# Reading a nanobody interface on a Nocardia DUF7683 protein

The starting design is a nanobody that lays its three CDR loops and part of its framework against a DUF7683 domain-containing protein from Nocardia.

Target sequence: MRLVVTVFDNASAGLVEEVDVTAVGHESAAELLGVPFENLVYVQPLNSEQVSEISRRTGIALTVDTDKRSYFLEGQAEFPGETWPPVDADE

Starting nanobody: QVQLQESGGGLVQAGGSLRLSCAASGSTIRRYLMGWYRQAPGKQRELVAVIGFDLTNYADSVKGRFTISRDNAKNTVYLQMDSLRPEDTAVYYCNALSFGRGREQYWGQGTQVTVSS

Numbering is sequential along each chain, with no antibody scheme. CDR2 covers the target loop around Gln44 and Pro45, CDR3 lies across target Phe8, Glu18 and Glu74, and CDR1 reaches target Asp88 and Glu91. The framework meets target Ala11 and Ala13.

All structures and outcomes here come from comparing computed models, and none is measured. Each variant is judged against the template, the best design so far. Target residues are labelled as such; the rest are the binder's.

## The three CDR loops

Phe53 rests on target Asn39 and Tyr42, Leu55 on target Leu33, Val35, Gln44 and Pro45. Arg103 touches target Phe8 and pairs with target Glu18 and Glu74. Is F53D/L55G/R103Y positive, negative or null for affinity?

Prediction: strongly negative. No reliable pose emerges, perhaps because two hydrophobic contacts and a charged anchor go at once.

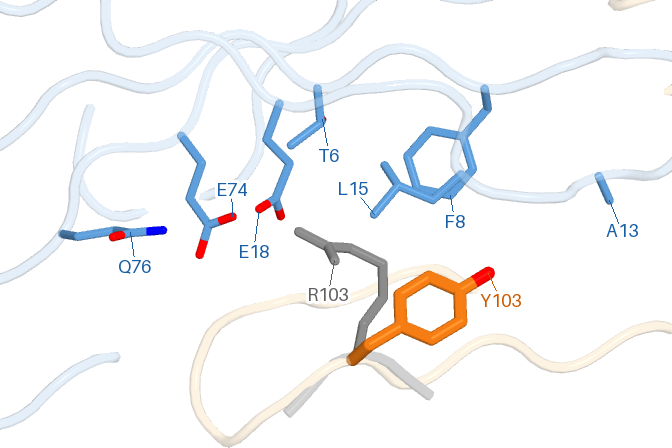
R103Y near target Phe8, Glu18 and Glu74, with the old side chain gray, the new one orange and target residues blue. Only one of the repeated predictions is pictured each time, with dashes for its possible hydrogen bonds; the text goes by what most predictions agree on, which may be fewer bonds.

Arg31 forms salt bridges with target Asp88 and Glu91, Phe53 meets target Asn39 and Tyr42, and Arg101 grazes target Trp84. Does R31Y/F53V/R101H gain or lose affinity?

Prediction: neither. Tyr31 lies against target Tyr42, Val87 and Asp88, Val53 keeps only target Tyr42, and His101 stays peripheral. New packing may offset the lost salt bridges and CDR2 backbone hydrogen bonds.

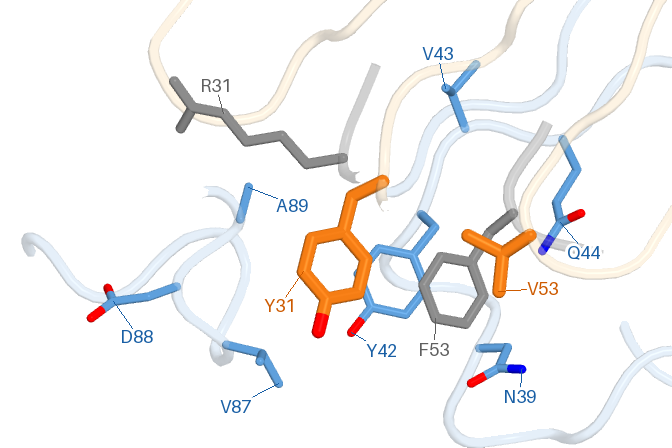
R31Y and F53V beside target Asn39, Tyr42, Val87 and Asp88.

Ser27 has no lasting contact, while Leu97 sits on target Phe8. True or false: S27Y/L97S boosts affinity.

Prediction: false; affinity drops sharply. Neither new residue engages, and Arg103 also leaves target Phe8. Serine is probably too small and polar to cover that ring.

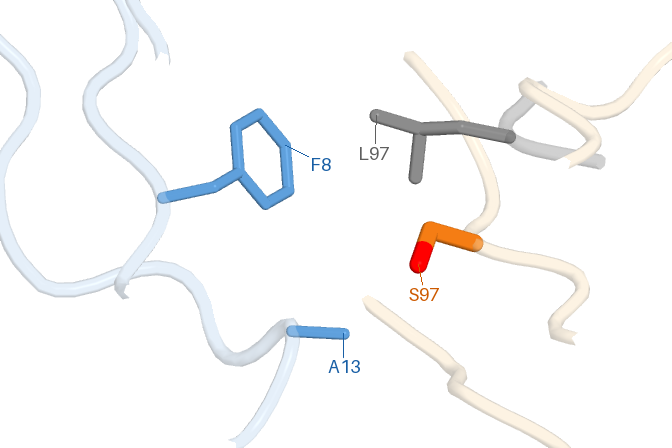
L97S with target Phe8 and Ala13.

Val50 touches target Pro45 and Phe72, Phe53 target Asn39 and Tyr42, and Leu97 target Phe8. Before we order V50Q/F53L/L97Y, does it hurt binding?

Prediction: yes, binding suffers. Leu53 keeps both partners, and Tyr97 adds target Val43, Phe72 and Glu74. But polar Gln50 loses target Phe72, and CDR2 backbone bonds to target Gln44 disappear, which may outweigh the gains.

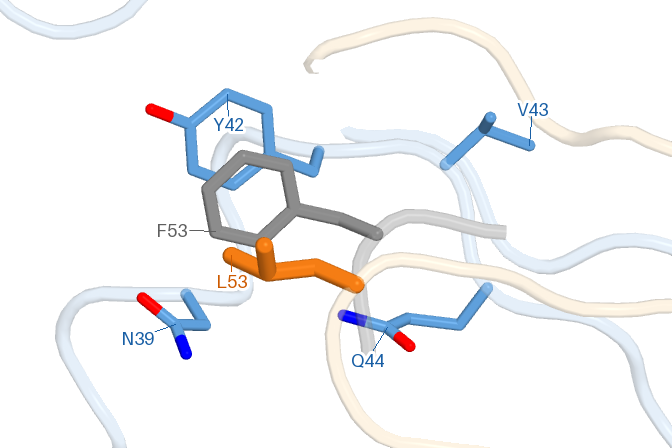
F53L beside target Asn39 and Tyr42.

## Around target Val43, Gln44 and Pro45

Arg30 has no stable partner, Val50 covers target Pro45 and Phe72, and Gly52 skims target Val43 and Pro45. Does R30I/V50A/G52Y weaken or strengthen the association?

Prediction: it weakens it greatly. The model cannot place the binder with confidence; tyrosine may not fit where glycine sits so near the target.

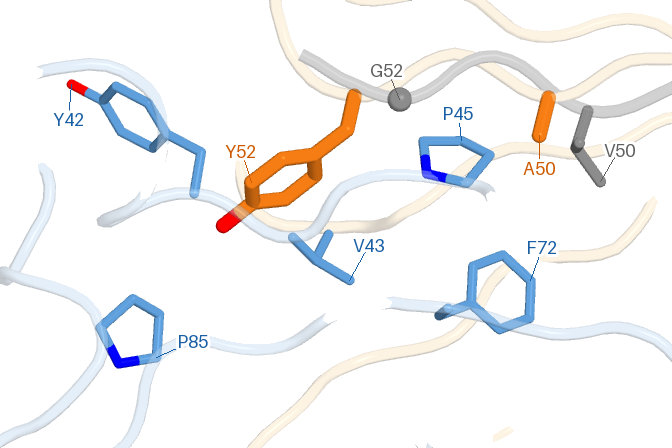
G52Y and V50A near target Val43, Pro45 and Phe72.

Leu33 contacts target Val43 and Phe72. Asp54 touches target Val35 and hydrogen-bonds to target Asn39 and Gln44. How would you rate L33I/D54N: positive, negative or null?

Prediction: null, most likely. Ile33 keeps its partners and adds target Gln44. Asn54 holds only target Gln44, but Phe53 gains a backbone bond to that residue, possibly compensating.

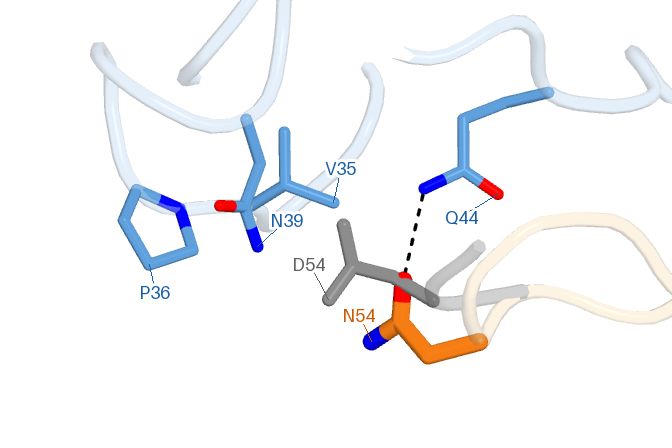
D54N with target Val35, Asn39 and Gln44.

Arg31 pairs with target Asp88 and Glu91, and Gly52 lies just off target Val43 and Pro45. Is affinity gained or lost with R31K/G52R?

Prediction: much is lost, and no dependable pose remains. Lysine preserves the charge, so crowding at position 52 is the likelier cause.

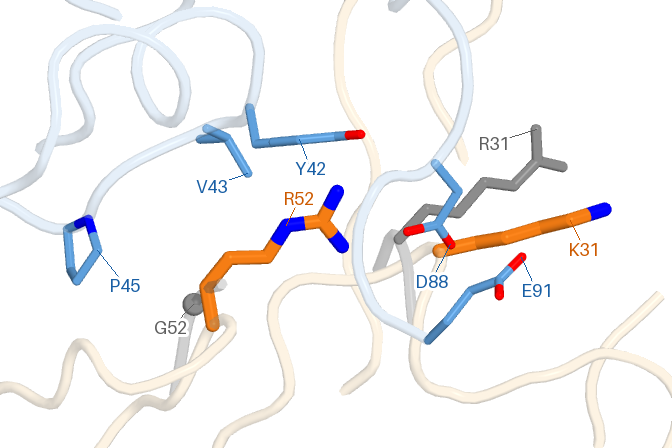
R31K and G52R near target Val43, Pro45, Asp88 and Glu91.

Leu33 meets target Val43 and Phe72, Gly52 brushes target Val43 and Pro45, and Phe99 rests on target Val43 and Glu74. True or false: L33I/G52N/F99R raises affinity.

Prediction: false; it falls steeply, without a convincing pose. L33I was tolerated earlier, so suspicion falls on filling position 52 or replacing the ring at 99.

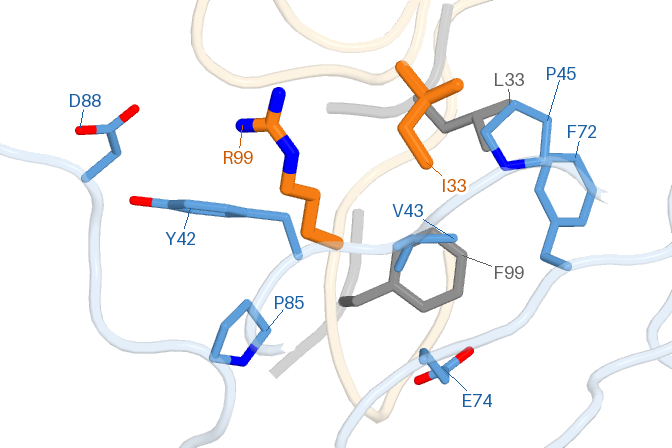
F99R and L33I near target Val43, Phe72 and Glu74.

Leu33 touches target Val43 and Phe72, and Phe53 target Asn39 and Tyr42. Asn57 contacts target Pro45 and Asn47 and bonds to the target Leu46 backbone. Would ordering L33I/F53L/N57L cost us binding?

Prediction: no, it is essentially neutral. Ile33 and Leu53 keep the same partners, while Leu57 trades its hydrogen bond for packing. Added contacts seem to balance lost backbone bonds to target Gln44. The starting design remains the template.

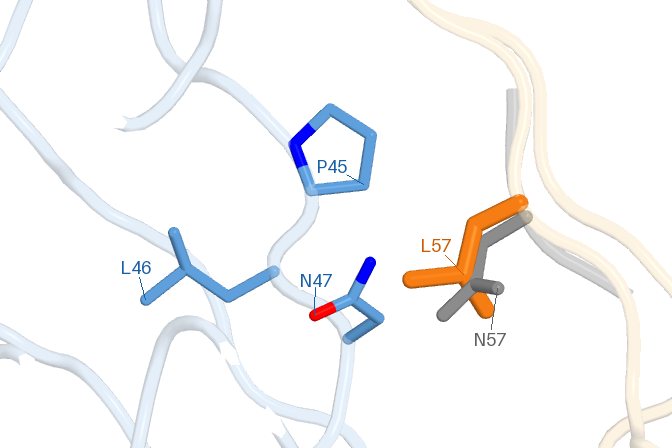
N57L along target Pro45, Leu46 and Asn47.

## CDR2 and the target's tail

Arg31 bridges to target Asp88 and Glu91, Asp54 bonds to target Asn39 and Gln44, and Leu97 touches target Phe8. Does R31Y/D54N/L97V loosen or tighten the association?

Prediction: it tightens it, and this variant becomes the template. Tyr31 packs against target Tyr42 and Asp90, Asn54 holds target Gln44, and Val97 retains target Phe8. Phe99 now reaches target Tyr42 too. Aromatic packing may help, but R31Y and D54N each appeared in neutral variants, so no single mutation earns the credit.

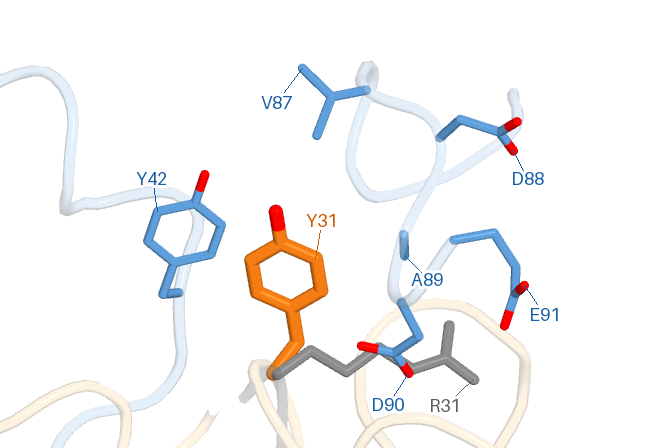
R31Y beside target Tyr42, Asp88 and Asp90.

In this template, Asn57 touches target Pro45, and Phe99 nestles among target Val41, Tyr42, Val43, Glu74 and Trp84. Is N57F/F99I positive, negative or null?

Prediction: strongly negative, with no trustworthy pose. Isoleucine probably cannot fill the ring's place, though bulk at 57 could contribute.

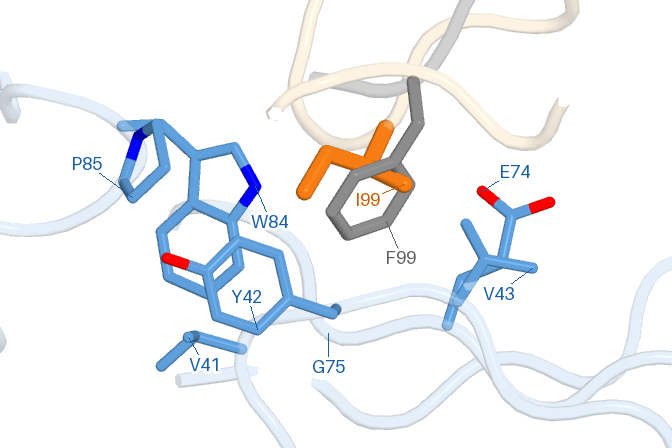
F99I among target Val41, Tyr42, Val43, Glu74 and Trp84.

Asn54 hydrogen-bonds to target Gln44, and Gly100 grazes target Trp84. Does N54E/G100S gain or lose affinity?

Prediction: it gains, and both mutations enter the template. Glu54 keeps target Gln44 and recovers target Val35 and Asn39, while Ser100 only skims target Trp84 and Pro85. The longer carboxylate side chain plausibly bridges the two target amides well, though it is not tested alone.

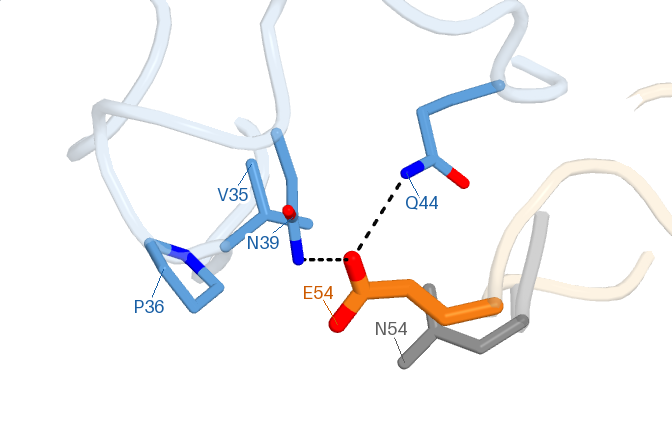
N54E with target Val35, Asn39 and Gln44.

Leu33 rests on target Phe72, Glu54 engages target Val35, Asn39 and Gln44, and Thr56 brushes target Pro45. True or false: L33P/E54R/T56A improves affinity.

Prediction: false; it drops a long way. The binder docks differently, with Pro33 on target Val43, Arg54 paired with target Glu18, and Ala56 bonded to target Gln76. Charge reversal or proline's backbone constraint may undo the original fit.

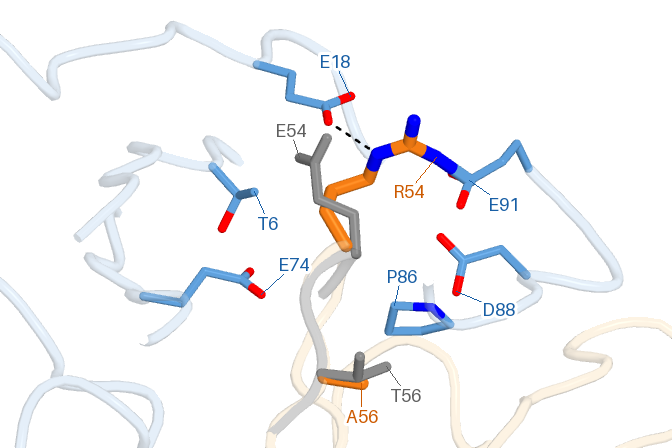
E54R and T56A near target Glu18 and Glu74, with the old binder laid onto the new pose.

## CDR3, CDR1 and their neighbours

Ser100 skims target Trp84 and Pro85, while Gln105 touches target Ala13 and bonds to its backbone. Before S100W/Q105I goes on the order sheet, does it hurt binding?

Prediction: yes, badly. Trp100 packs on both neighbours, but Ile105 cannot make the hydrogen bond, and Tyr37 loses target Ala13. That edge may matter more than the added packing.

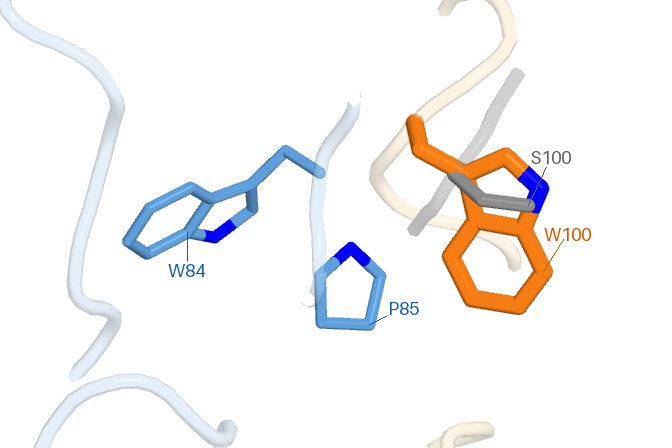
S100W beside target Trp84 and Pro85.

Gly52 lies close to target Val43, Gln44 and Pro45, and Arg103 pairs with target Glu18 and Glu74. Does G52S/R103Y weaken or strengthen the association?

Prediction: it weakens it greatly. Ser52 bonds to the target Val43 backbone, but Phe53 loses its own bond there, and Glu54 leaves target Val35 and Asn39. Tyr103 packs widely and hydrogen-bonds to both glutamates, yet lacks a charge. Either a displaced CDR2 or the missing salt bridges could be responsible.

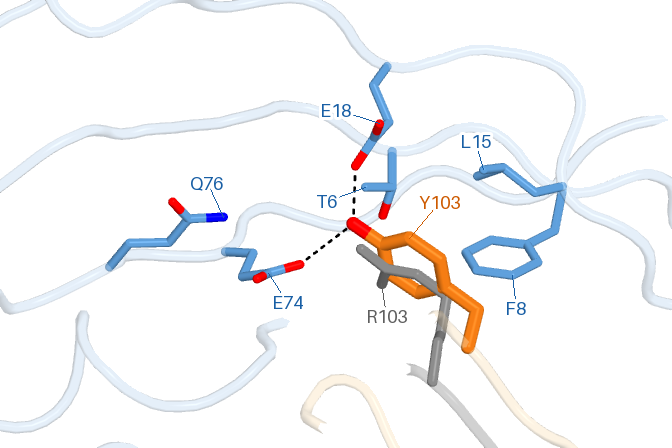
R103Y among target Thr6, Phe8, Leu15, Glu18 and Glu74.

Tyr31 now contacts target Tyr42 and Val87 and bonds to target Asp88. Phe53 covers target Asn39 and Tyr42, and Phe99 target Val43 and Glu74. Rate Y31N/F53H/F99L: positive, negative or null?

Prediction: strongly negative. Asn31 reaches only target Pro85, His53 loses target Asn39, and Leu99 loses target Glu74. The smaller side chains probably leave too much surface uncovered.

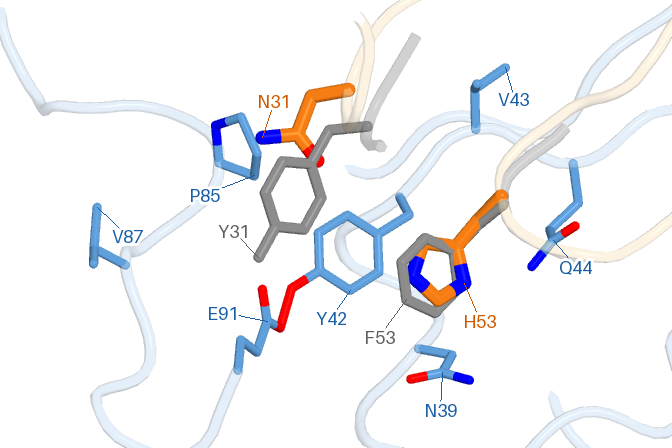
Y31N and F53H near target Asn39, Tyr42, Pro85 and Val87.

Again Tyr31 holds target Tyr42, Val87 and Asp88, and Phe99 target Val43 and Glu74. Does Y31G/F99V gain or lose affinity?

Prediction: it loses affinity. Val99 keeps both partners, but Gly31 merely brushes target Val43, so lost tyrosine contacts are a likely cause. The contacts do not explain why this drop is milder than the previous one.

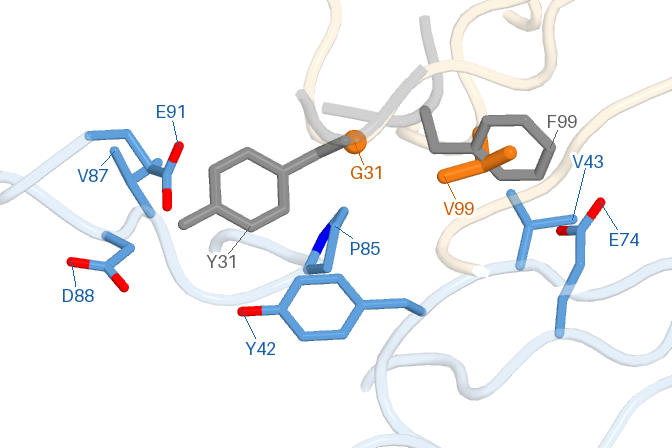
F99V and Y31G near target Tyr42, Val43, Glu74 and Asp88.

Tyr31 meets target Tyr42, Val87 and Asp88, Glu54 bonds to target Asn39 and Gln44, and Gln105 to target Ala13. True or false: Y31R/E54L/Q105A boosts affinity.

Prediction: false; it falls sharply, and no credible pose is found. Arginine at 31 was compatible with the starting pose, so removing the polar groups at 54 and 105 looks more suspect.

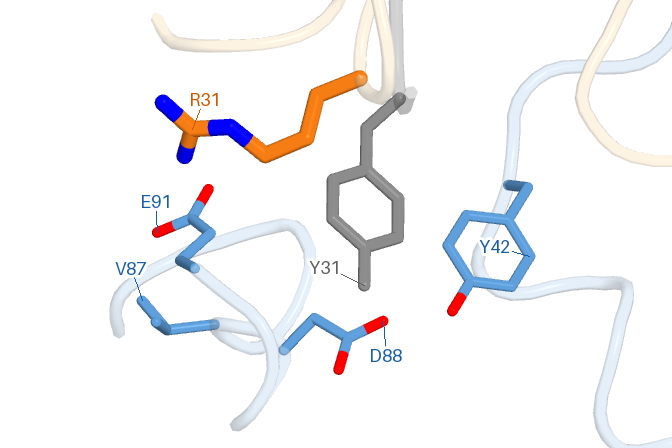
Y31R near target Tyr42, Val87, Asp88 and Glu91.

## What the target wants

The best design carries R31Y, D54E, L97V and G100S. It is predicted to bind better than the start, with moderate confidence in its interface.

Final nanobody: QVQLQESGGGLVQAGGSLRLSCAASGSTIRYYLMGWYRQAPGKQRELVAVIGFELTNYADSVKGRFTISRDNAKNTVYLQMDSLRPEDTAVYYCNAVSFSRGREQYWGQGTQVTVSS

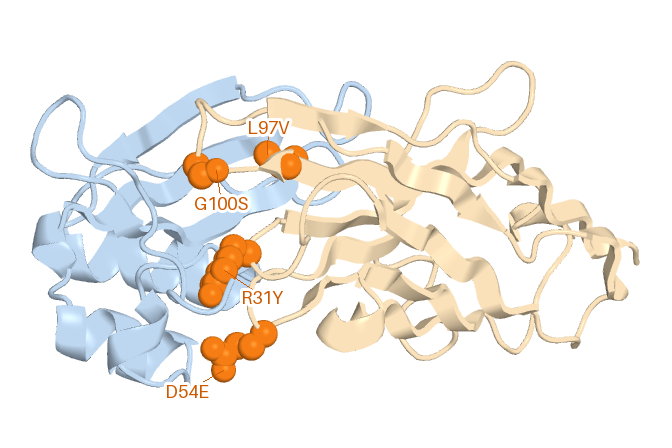
The final complex, with the target pale blue, the binder pale orange and side chains differing from the start as orange spheres.

Because mutations come in groups, preferences at single positions are inferences. The predictions favor a CDR2 lying close along target Val43 to Pro45: hydrophobic Val50 and Leu55, glycine at 52, and a hydrogen-bond acceptor at 54, preferably glutamate, facing target Asn39 and Gln44. Positions 33 and 53 appear to accept some other hydrophobic side chains.

Around that core, they favor tyrosine at 31 against target Tyr42 and Asp88, a compact hydrophobe at 97 near target Phe8, and phenylalanine at 99 over target Val43. Arg103 supplies charge for target Glu18 and Glu74, and Gln105 a hydrogen bond to the target Ala13 backbone.

They disfavor any side chain tried at 52, arginine or leucine at 54, replacing Phe99, and trading the polar anchors at 103 and 105 for extra packing.